Client: The target is a bacterial CarD-like/TRCF RNAP-interacting domain-containing protein.

Target sequence: MFHIGEKIIYPAHGIGIIDRIEEKIMIGRKESFYIIKIVENGATIMTPMDNADKVGLRGIASKKDVNKVLKIIRKVVPINLNENWNRRQKGYFNKIKTGSLFEIAEVYRDLCLLETEKGLSFGERKMLENARNLIICEIAEAKGIKLEKAERLVKKSLN

Starting minibinder: DDIRVTASHDRRPDNTVVTVRFEAENEAAVRRAQAAGFDLADELFRELGVTGHFTVIFRNLLLMR

Computed backbone of the complex, before any changes:
């Protein structure tokens, strides 16, 4: 259960703040809703509290989790360059949608490697930028540091 | 009507969530949608036959980065 004013992660949207909790009747059911403000883009998301786990809402990563993220980014893992572009991109998109910072880190690492090996398409660069922003913003929040410092930590991990 | 309304869902064997988005390039339009948001979403979910999990999103496209 999340509380009003609490910062949370909404999968694919990043850091949100629980603005308020409202009770309403929806599709014949009385439900309590989180009203969430997304920090980066100002979107408002209304989601039933009972759906929080299904949607994948979670708290901000711990400092321990941040260290694991940096280890994932640092690790060199071969990617399958023969895989169909559409299938690979669908896989990356699905990983980002899980809301798992570790899976997002894998996408970021893989796209950085792909950029070095053969360059990125426009769509791949947009996905790289999205994954980078999600990681940097959450690391900054988790460690209580400025975005610029979080960016430097991530960049340093790439070597 | 300057509000774009879209619905989407992710059908998985273990989890289906229907998401309705109210998006506009006008803050006043987004605020109007937010003010009526539960009623508009309820009506749309009933028309779509939604019985499971759902989420509603309101976005001002011009305030995004």
């Amino acid at each position: 259960m999340f509380h009003i004013g609490e910062k949370i992660i909404y999968p694919a949207h990043g850091i949100g703040i629980i603005d308020r909790i409202e009770e309403k009747i929806m599709i014949g059911r009385k439900e309590s809703f989180y009203i969430i403000k997304i920090v980066e883009n100002g979107a408002t998301i209304m989601t039933p509290m009972d759906n929080a786990d299904k949607v994948g809402l979670r708290g901000i990563a711990s400092k321990k989790d941040v260290n694991k993220v940096l280890k994932i980014i640092r690790k060199v893992v071969p990617i399958n360059l023969n895989e169909n572009w559409n299938r690979r991109q669908k896989g990356y998109f699905n990983k980002i949608k899980t809301g798992s910072l570790f899976e997002i880190a894998e996408v970021y690492r893989d796209l950085c490697l792909l950029e070095t090996e053969k360059g990125l398409s426009f769509g791949e660069r947009k996905m790289l930028e999205n994954a980078r922003n999600l990681i940097i913003c959450e690391i900054a929040e988790a460690k209580g540091i400025k975005l610029e410092k979080a960016e430097r930590l991530v960049k340093k991990s790439l070597n | 009507d300057d509000i774009r309304v879209t619905a989407s869902h992710d059908r998985r064997p273990d989890n289906t969530v229907v998401t309705v988005r109210f998006e506009a390039e006008n803050e006043a339009a987004v605020r109007r949608a937010q003010a009526a948001g539960f009623d508009l979403a309820d009506e749309l979910f009933r028309e779509l036959g939604v019985t499971g999990h759902f989420t509603v999103i309101f976005r001002n496209l011009l305030l995004m980065r």

Consultant: All structures and outcomes here are computed rather than measured, so real binding may differ.

Client: What does the first step, N26S+V56I, do for the binder?

Consultant: Predicted binding is improved, and this becomes the running best. The starting design has no reliable placement on the target. Now I56, in binder strand 3, forms a backbone-to-backbone hydrogen bond with target M46, while binder loop residue S26 makes no lasting contact. Isoleucine may help seat the strand, but this step does not separate the edits.

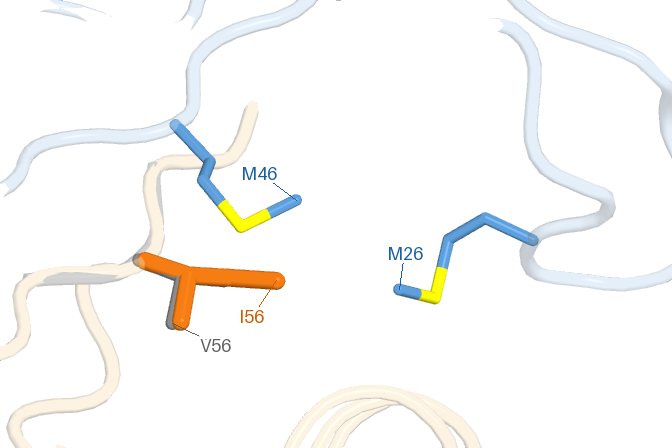
Binder edit V56I is shown with target M26 and M46, with the old side chain gray, the new one orange and target residues blue. Here and below, any dashes link polar atoms that lie close in one sampled model; the text counts only contacts that most of the models share.

Client: What about D42E+F54I?

Consultant: Predicted binding is essentially unchanged, so neither edit is kept. In binder helix 1, E42 preserves aspartate's hydrogen bond to the target I27 backbone. In strand 3, I54 retains phenylalanine's packing against target M26 and F33 but loses I27, P48 and N51, suggesting that those contacts are dispensable here.

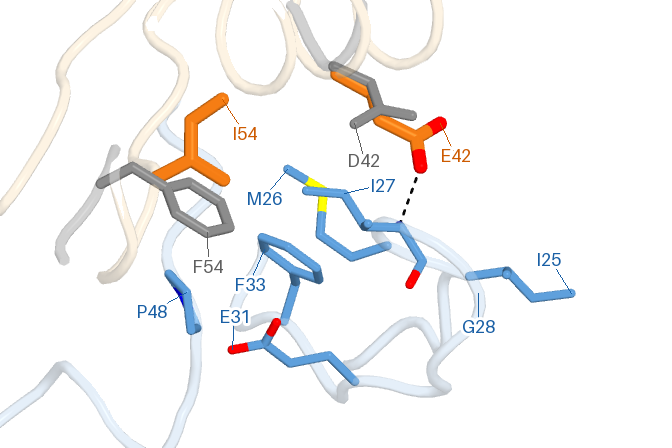
Binder edits D42E+F54I are shown with target M26, I27, F33 and P48.

Client: And F38G+A41R+F45R?

Consultant: It underperforms badly in silico and is dropped, with no convincing bound arrangement. In the running best's helix, F38 rests against target K24, M26, F33 and M46, A41 grazes M26, and F45 covers M26 and I27. Removing both rings and adding charges probably suits this greasy patch poorly.

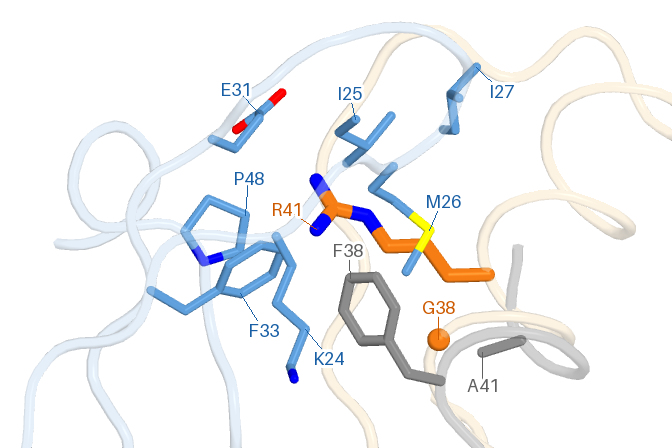
Binder edits F38G+A41R are overlaid on the earlier pose, near target K24, M26, I27 and F33.

Client: How does F38Y+V50L+F58M fare?

Consultant: The modelled interaction gets much weaker, and the running best stands. The variant cannot be placed reliably. Besides altering the binder's F38, it changes loop residue V50, which meets target I27, and strand residue F58, which lies against target T44 and M46. Any of these conservative-looking edits could be responsible.

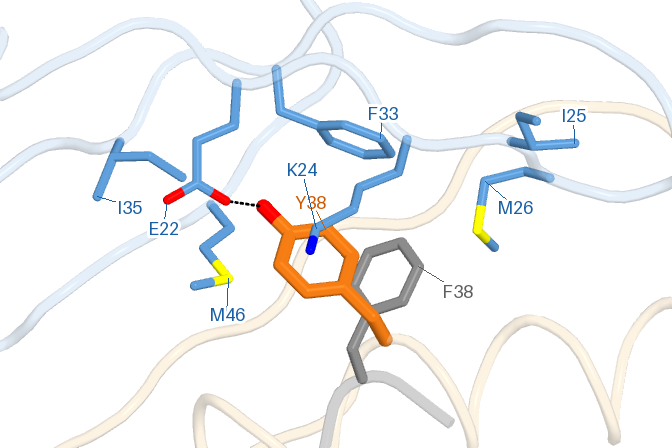
Binder edit F38Y is shown with target K24, M26, F33 and M46.

Client: What happens with F45G+T55W?

Consultant: It is computed to be highly unfavorable and is discarded, lacking a dependable pose. Glycine removes the binder's ring from target M26 and I27 and may loosen the helix. Tryptophan replaces a small strand residue that both touches and hydrogen-bonds to target T47, where its bulk may not fit.

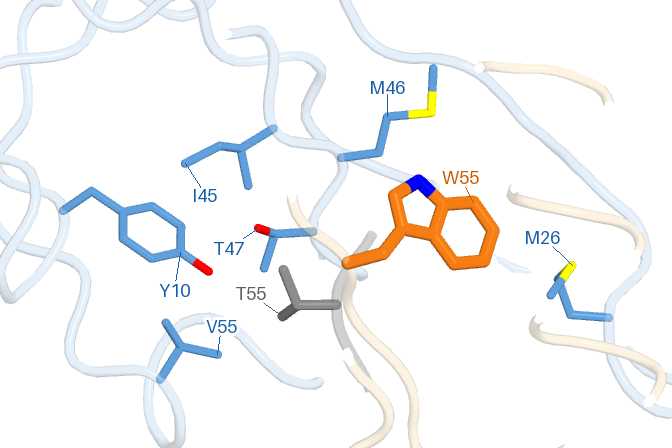
Binder edit T55W is shown with target Y10, I45, T47 and V55.

Client: How about F38W+D42N?

Consultant: Predicted binding stays about level, and the running best is retained. Binder W38 keeps phenylalanine's partners and also reaches target I35, so there seems to be room for a larger ring. Binder N42 still hydrogen-bonds to the target I27 backbone, suggesting that a negative charge is unnecessary there.

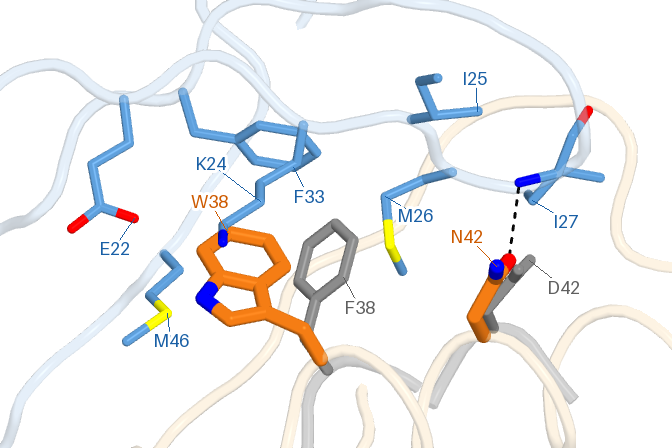
Binder edits F38W+D42N are shown with target K24, M26, I27, F33 and M46.

Client: What comes of Q34K+F58L?

Consultant: Predicted binding is sharply reduced, and both edits are left behind. No credible complex emerges. In the running best, helix residue Q34 hydrogen-bonds to target T44, and F58 pairs with that residue's backbone. Leucine could keep the backbone bond in principle, so lost ring packing or the new lysine is a likelier cause.

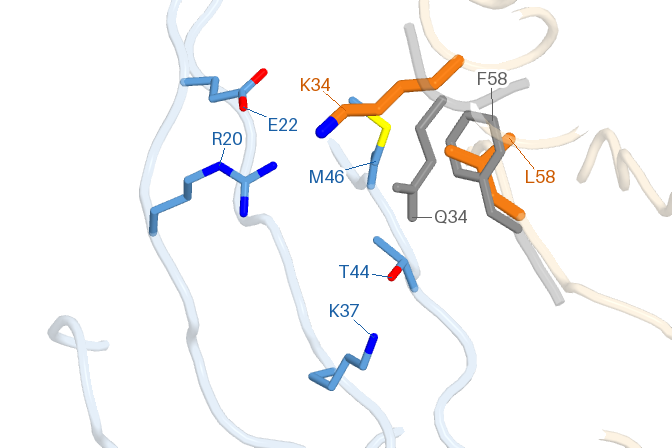
Binder edits Q34K+F58L are shown with target R20, K37, T44 and M46.

Client: And A41L+F58I?

Consultant: This step underperforms heavily in silico and is set aside, its docking uncertain. Leucine may crowd the spot where binder A41 brushes target M26, and isoleucine may not replace the flat ring against target T44 and M46. Every variant lacking binder F58 fares badly, although each carries other edits.

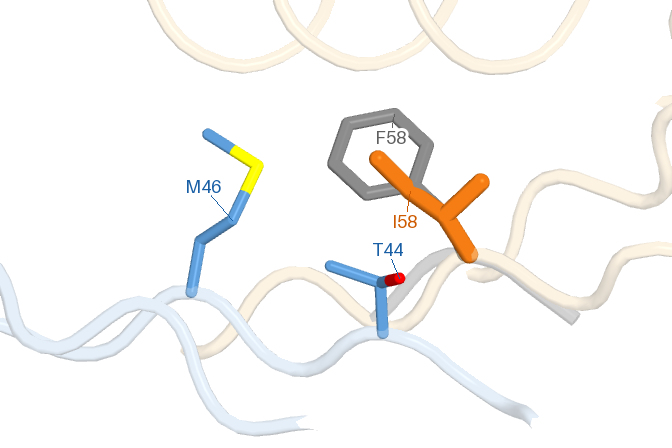
Binder edit F58I is shown with target T44 and M46.

Client: What does F45M+F54V+L62A do?

Consultant: The modelled interaction gets much stronger, making this the running best. Yet packing shrinks: binder M45 only skims target I27, and binder V54 keeps only target M26. Binder loop position 62 has no stable contact before or after. Binder R12 gains a hydrogen bond to the target K54 backbone, and valine generally suits strands, but the contacts do not explain so large a gain.

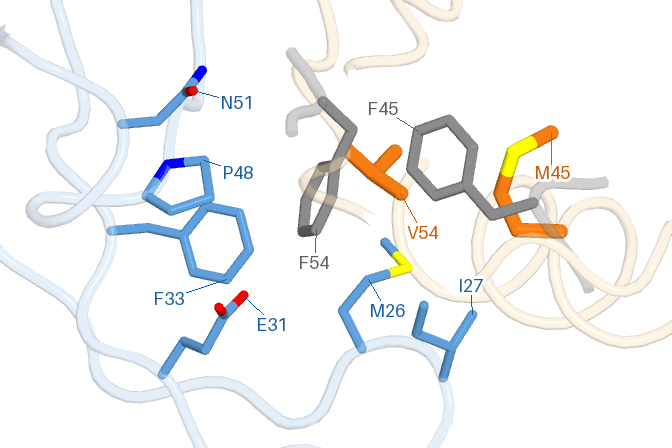
Binder edits F45M+F54V are shown with target M26, I27, F33 and P48.

Client: How does R11F+Q34V compare?

Consultant: It is computed to be strongly unfavorable and is not kept. The binder has no trustworthy placement. Its loop residue R11 has no regular partner to lose, whereas valine cannot reproduce Q34's side-chain hydrogen bonding to target T44. That loss may matter, or phenylalanine may disturb the loop.

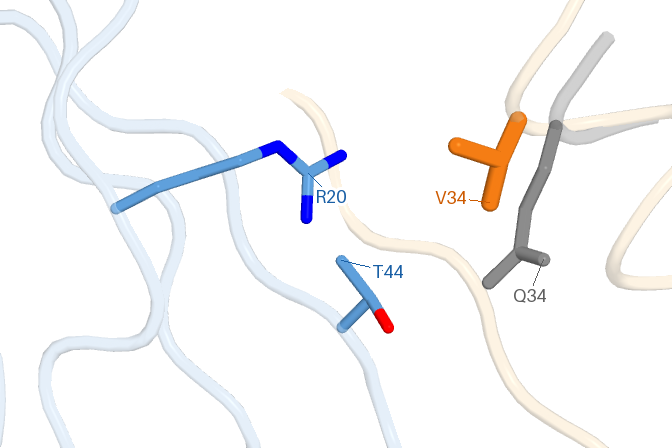
Binder edit Q34V is shown with target R20 and T44.

Client: What about A29K+R59E?

Consultant: It outperforms the running best in silico and takes its place. Binder K29, in the helix, has no persistent contact, and strand residue E59 touches target A43 more lightly than arginine does. Elsewhere, binder D14 gains a salt bridge to target K54 and a backbone hydrogen bond to target N51, so the benefit may be indirect. Binder Q34 loses its bond to target T44, which is evidently not essential here.

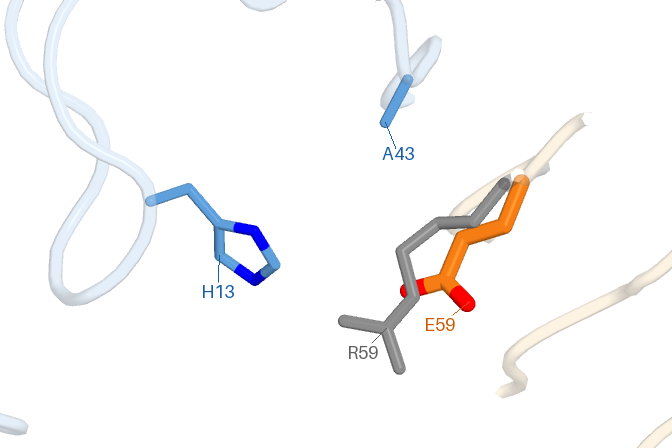
Binder edit R59E is shown with target H13 and A43.

Client: And S26N+A33K?

Consultant: The modelled interaction holds about steady, so the running best stays. Neither binder position engages the target consistently, before or after. Since asparagine returns at no apparent cost, V56I looks the likelier source of the first step's gain.

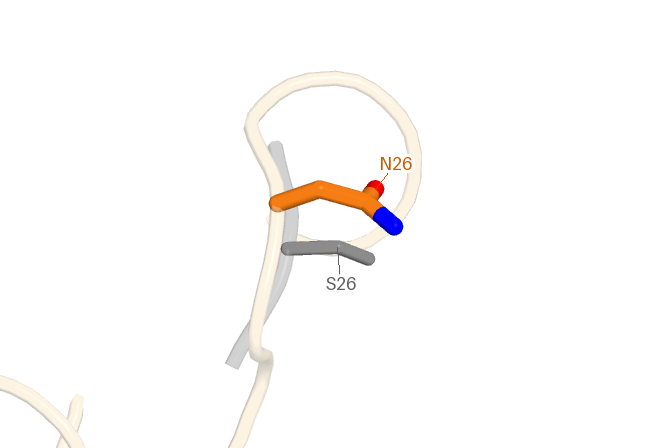
Binder edit S26N is shown, with no target residue near enough to draw.

Client: What is the result of D14G+F38Y+M45Y?

Consultant: Predicted binding is reduced, and the edits are dropped. Binder G14 keeps the loop's backbone bond to target N51 but loses the K54 salt bridge. Binder Y38 loses target M26, and binder F58 no longer packs against target M46. These losses apparently outweigh binder Y45's fuller packing on target M26 and I27 and its new hydrogen bond to E31.

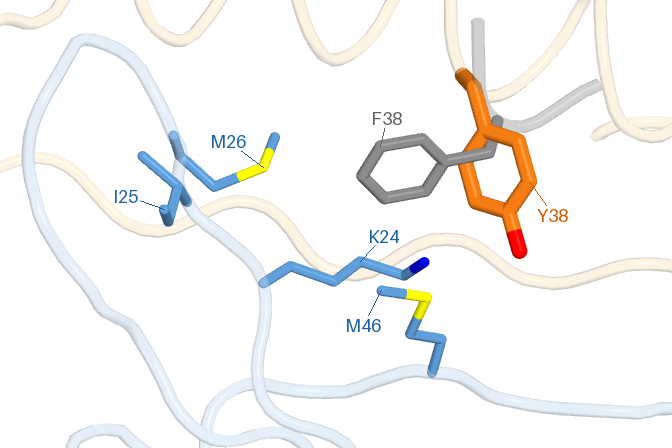
Binder edit F38Y is shown with target K24, I25, M26 and M46.

Client: How does E23D+M45F+L61E do?

Consultant: It is computed to be roughly neutral and is not carried forward. Binder F45 sits more fully against target M26 and I27 than methionine does, while both edited loop positions remain without steady partners. Extra packing at position 45 seems to buy little.

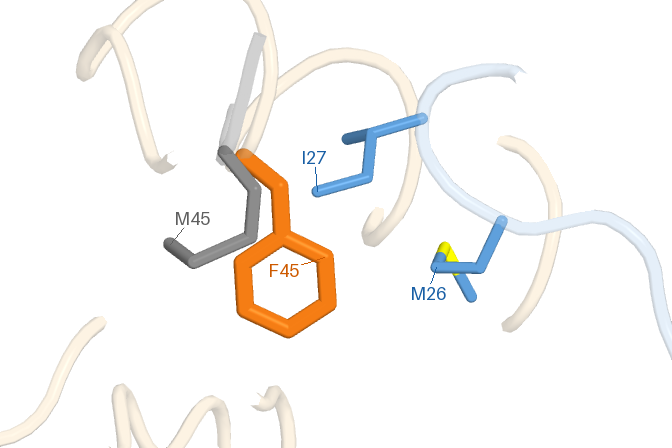
Binder edit M45F is shown with target M26 and I27.

Client: What about D10E+V30T+E47R?

Consultant: Predicted binding is about the same, leaving the running best in place. In binder strand 1, the longer E10 reaches target K97 to form a salt bridge, while helix residues T30 and R47 make no sustained contact. The bridge brings no evident gain, perhaps because water competes for exposed charges.

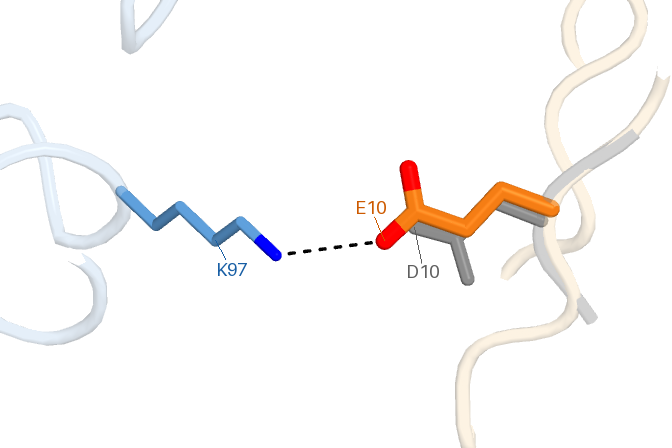
Binder edit D10E is shown with target K97.

Client: And I56V+E59P?

Consultant: The modelled interaction gets weaker, so neither edit stays. Binder V56 keeps the backbone bond to target M46 but, being one carbon smaller, loses contact with target M26. Binder P59 still grazes target A43, though proline may distort the strand. Binder R31 also comes close to the like-charged target R20. Any of these could contribute.

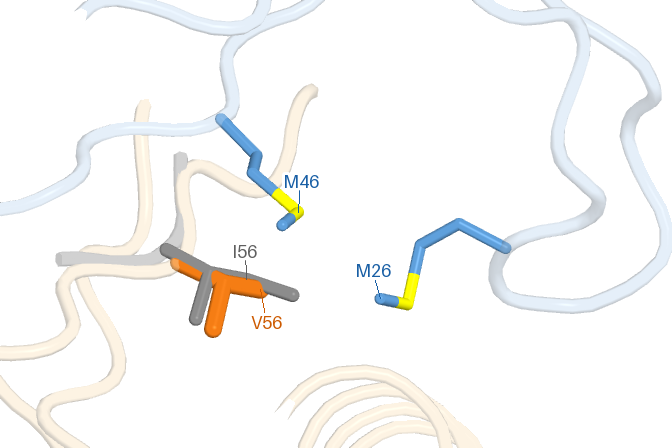
Binder edit I56V is shown with target M26 and M46.

Client: Which design is best overall?

Consultant: The one carrying N26S+A29K+F45M+F54V+V56I+R59E+L62A. Its predicted binding is greatly improved over the start, and its interface is modelled with confidence.

Final sequence: DDIRVTASHDRRPDNTVVTVRFEAESEAKVRRAQAAGFDLADELMRELGVTGHVTIIFENLALMR

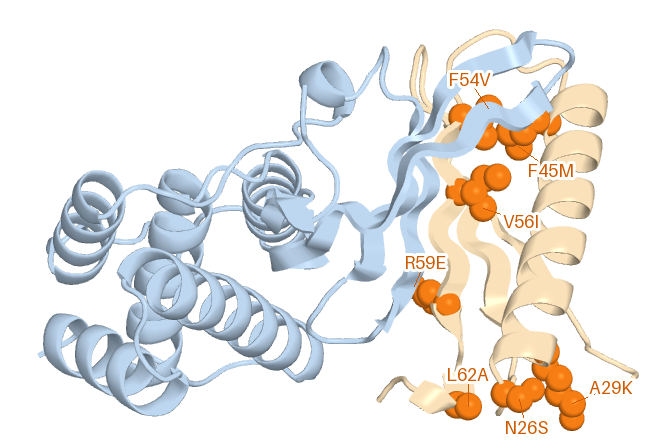
The whole final complex is shown with the target pale blue, the binder pale orange and side chains differing from the start as orange spheres.

Client: What does this target want from a binder?

Consultant: The predictions favor a binder strand that pairs with the target's backbone, I56 with target M46 and F58 with target T44. Isoleucine at 56 and phenylalanine at 58 appear preferable, alongside a small, polar T55 facing target T47.

They also favor hydrophobic cover for target M26, from binder V54, I56 and an aromatic residue at 38. Phenylalanine or tryptophan serves there, while both variants with tyrosine fare worse. Binder position 45 accepts methionine or phenylalanine. At the edges, the favored designs have a hydrogen-bonding residue at 42 for the target I27 backbone, and the best has D14 paired with target K54.

The predictions argue against glycine or arginine across the helix's hydrophobic face, bulk at 55, proline in strand 3 and replacing F58, though each warning rests on combined edits. Extra contacts alone do not reliably improve predicted binding.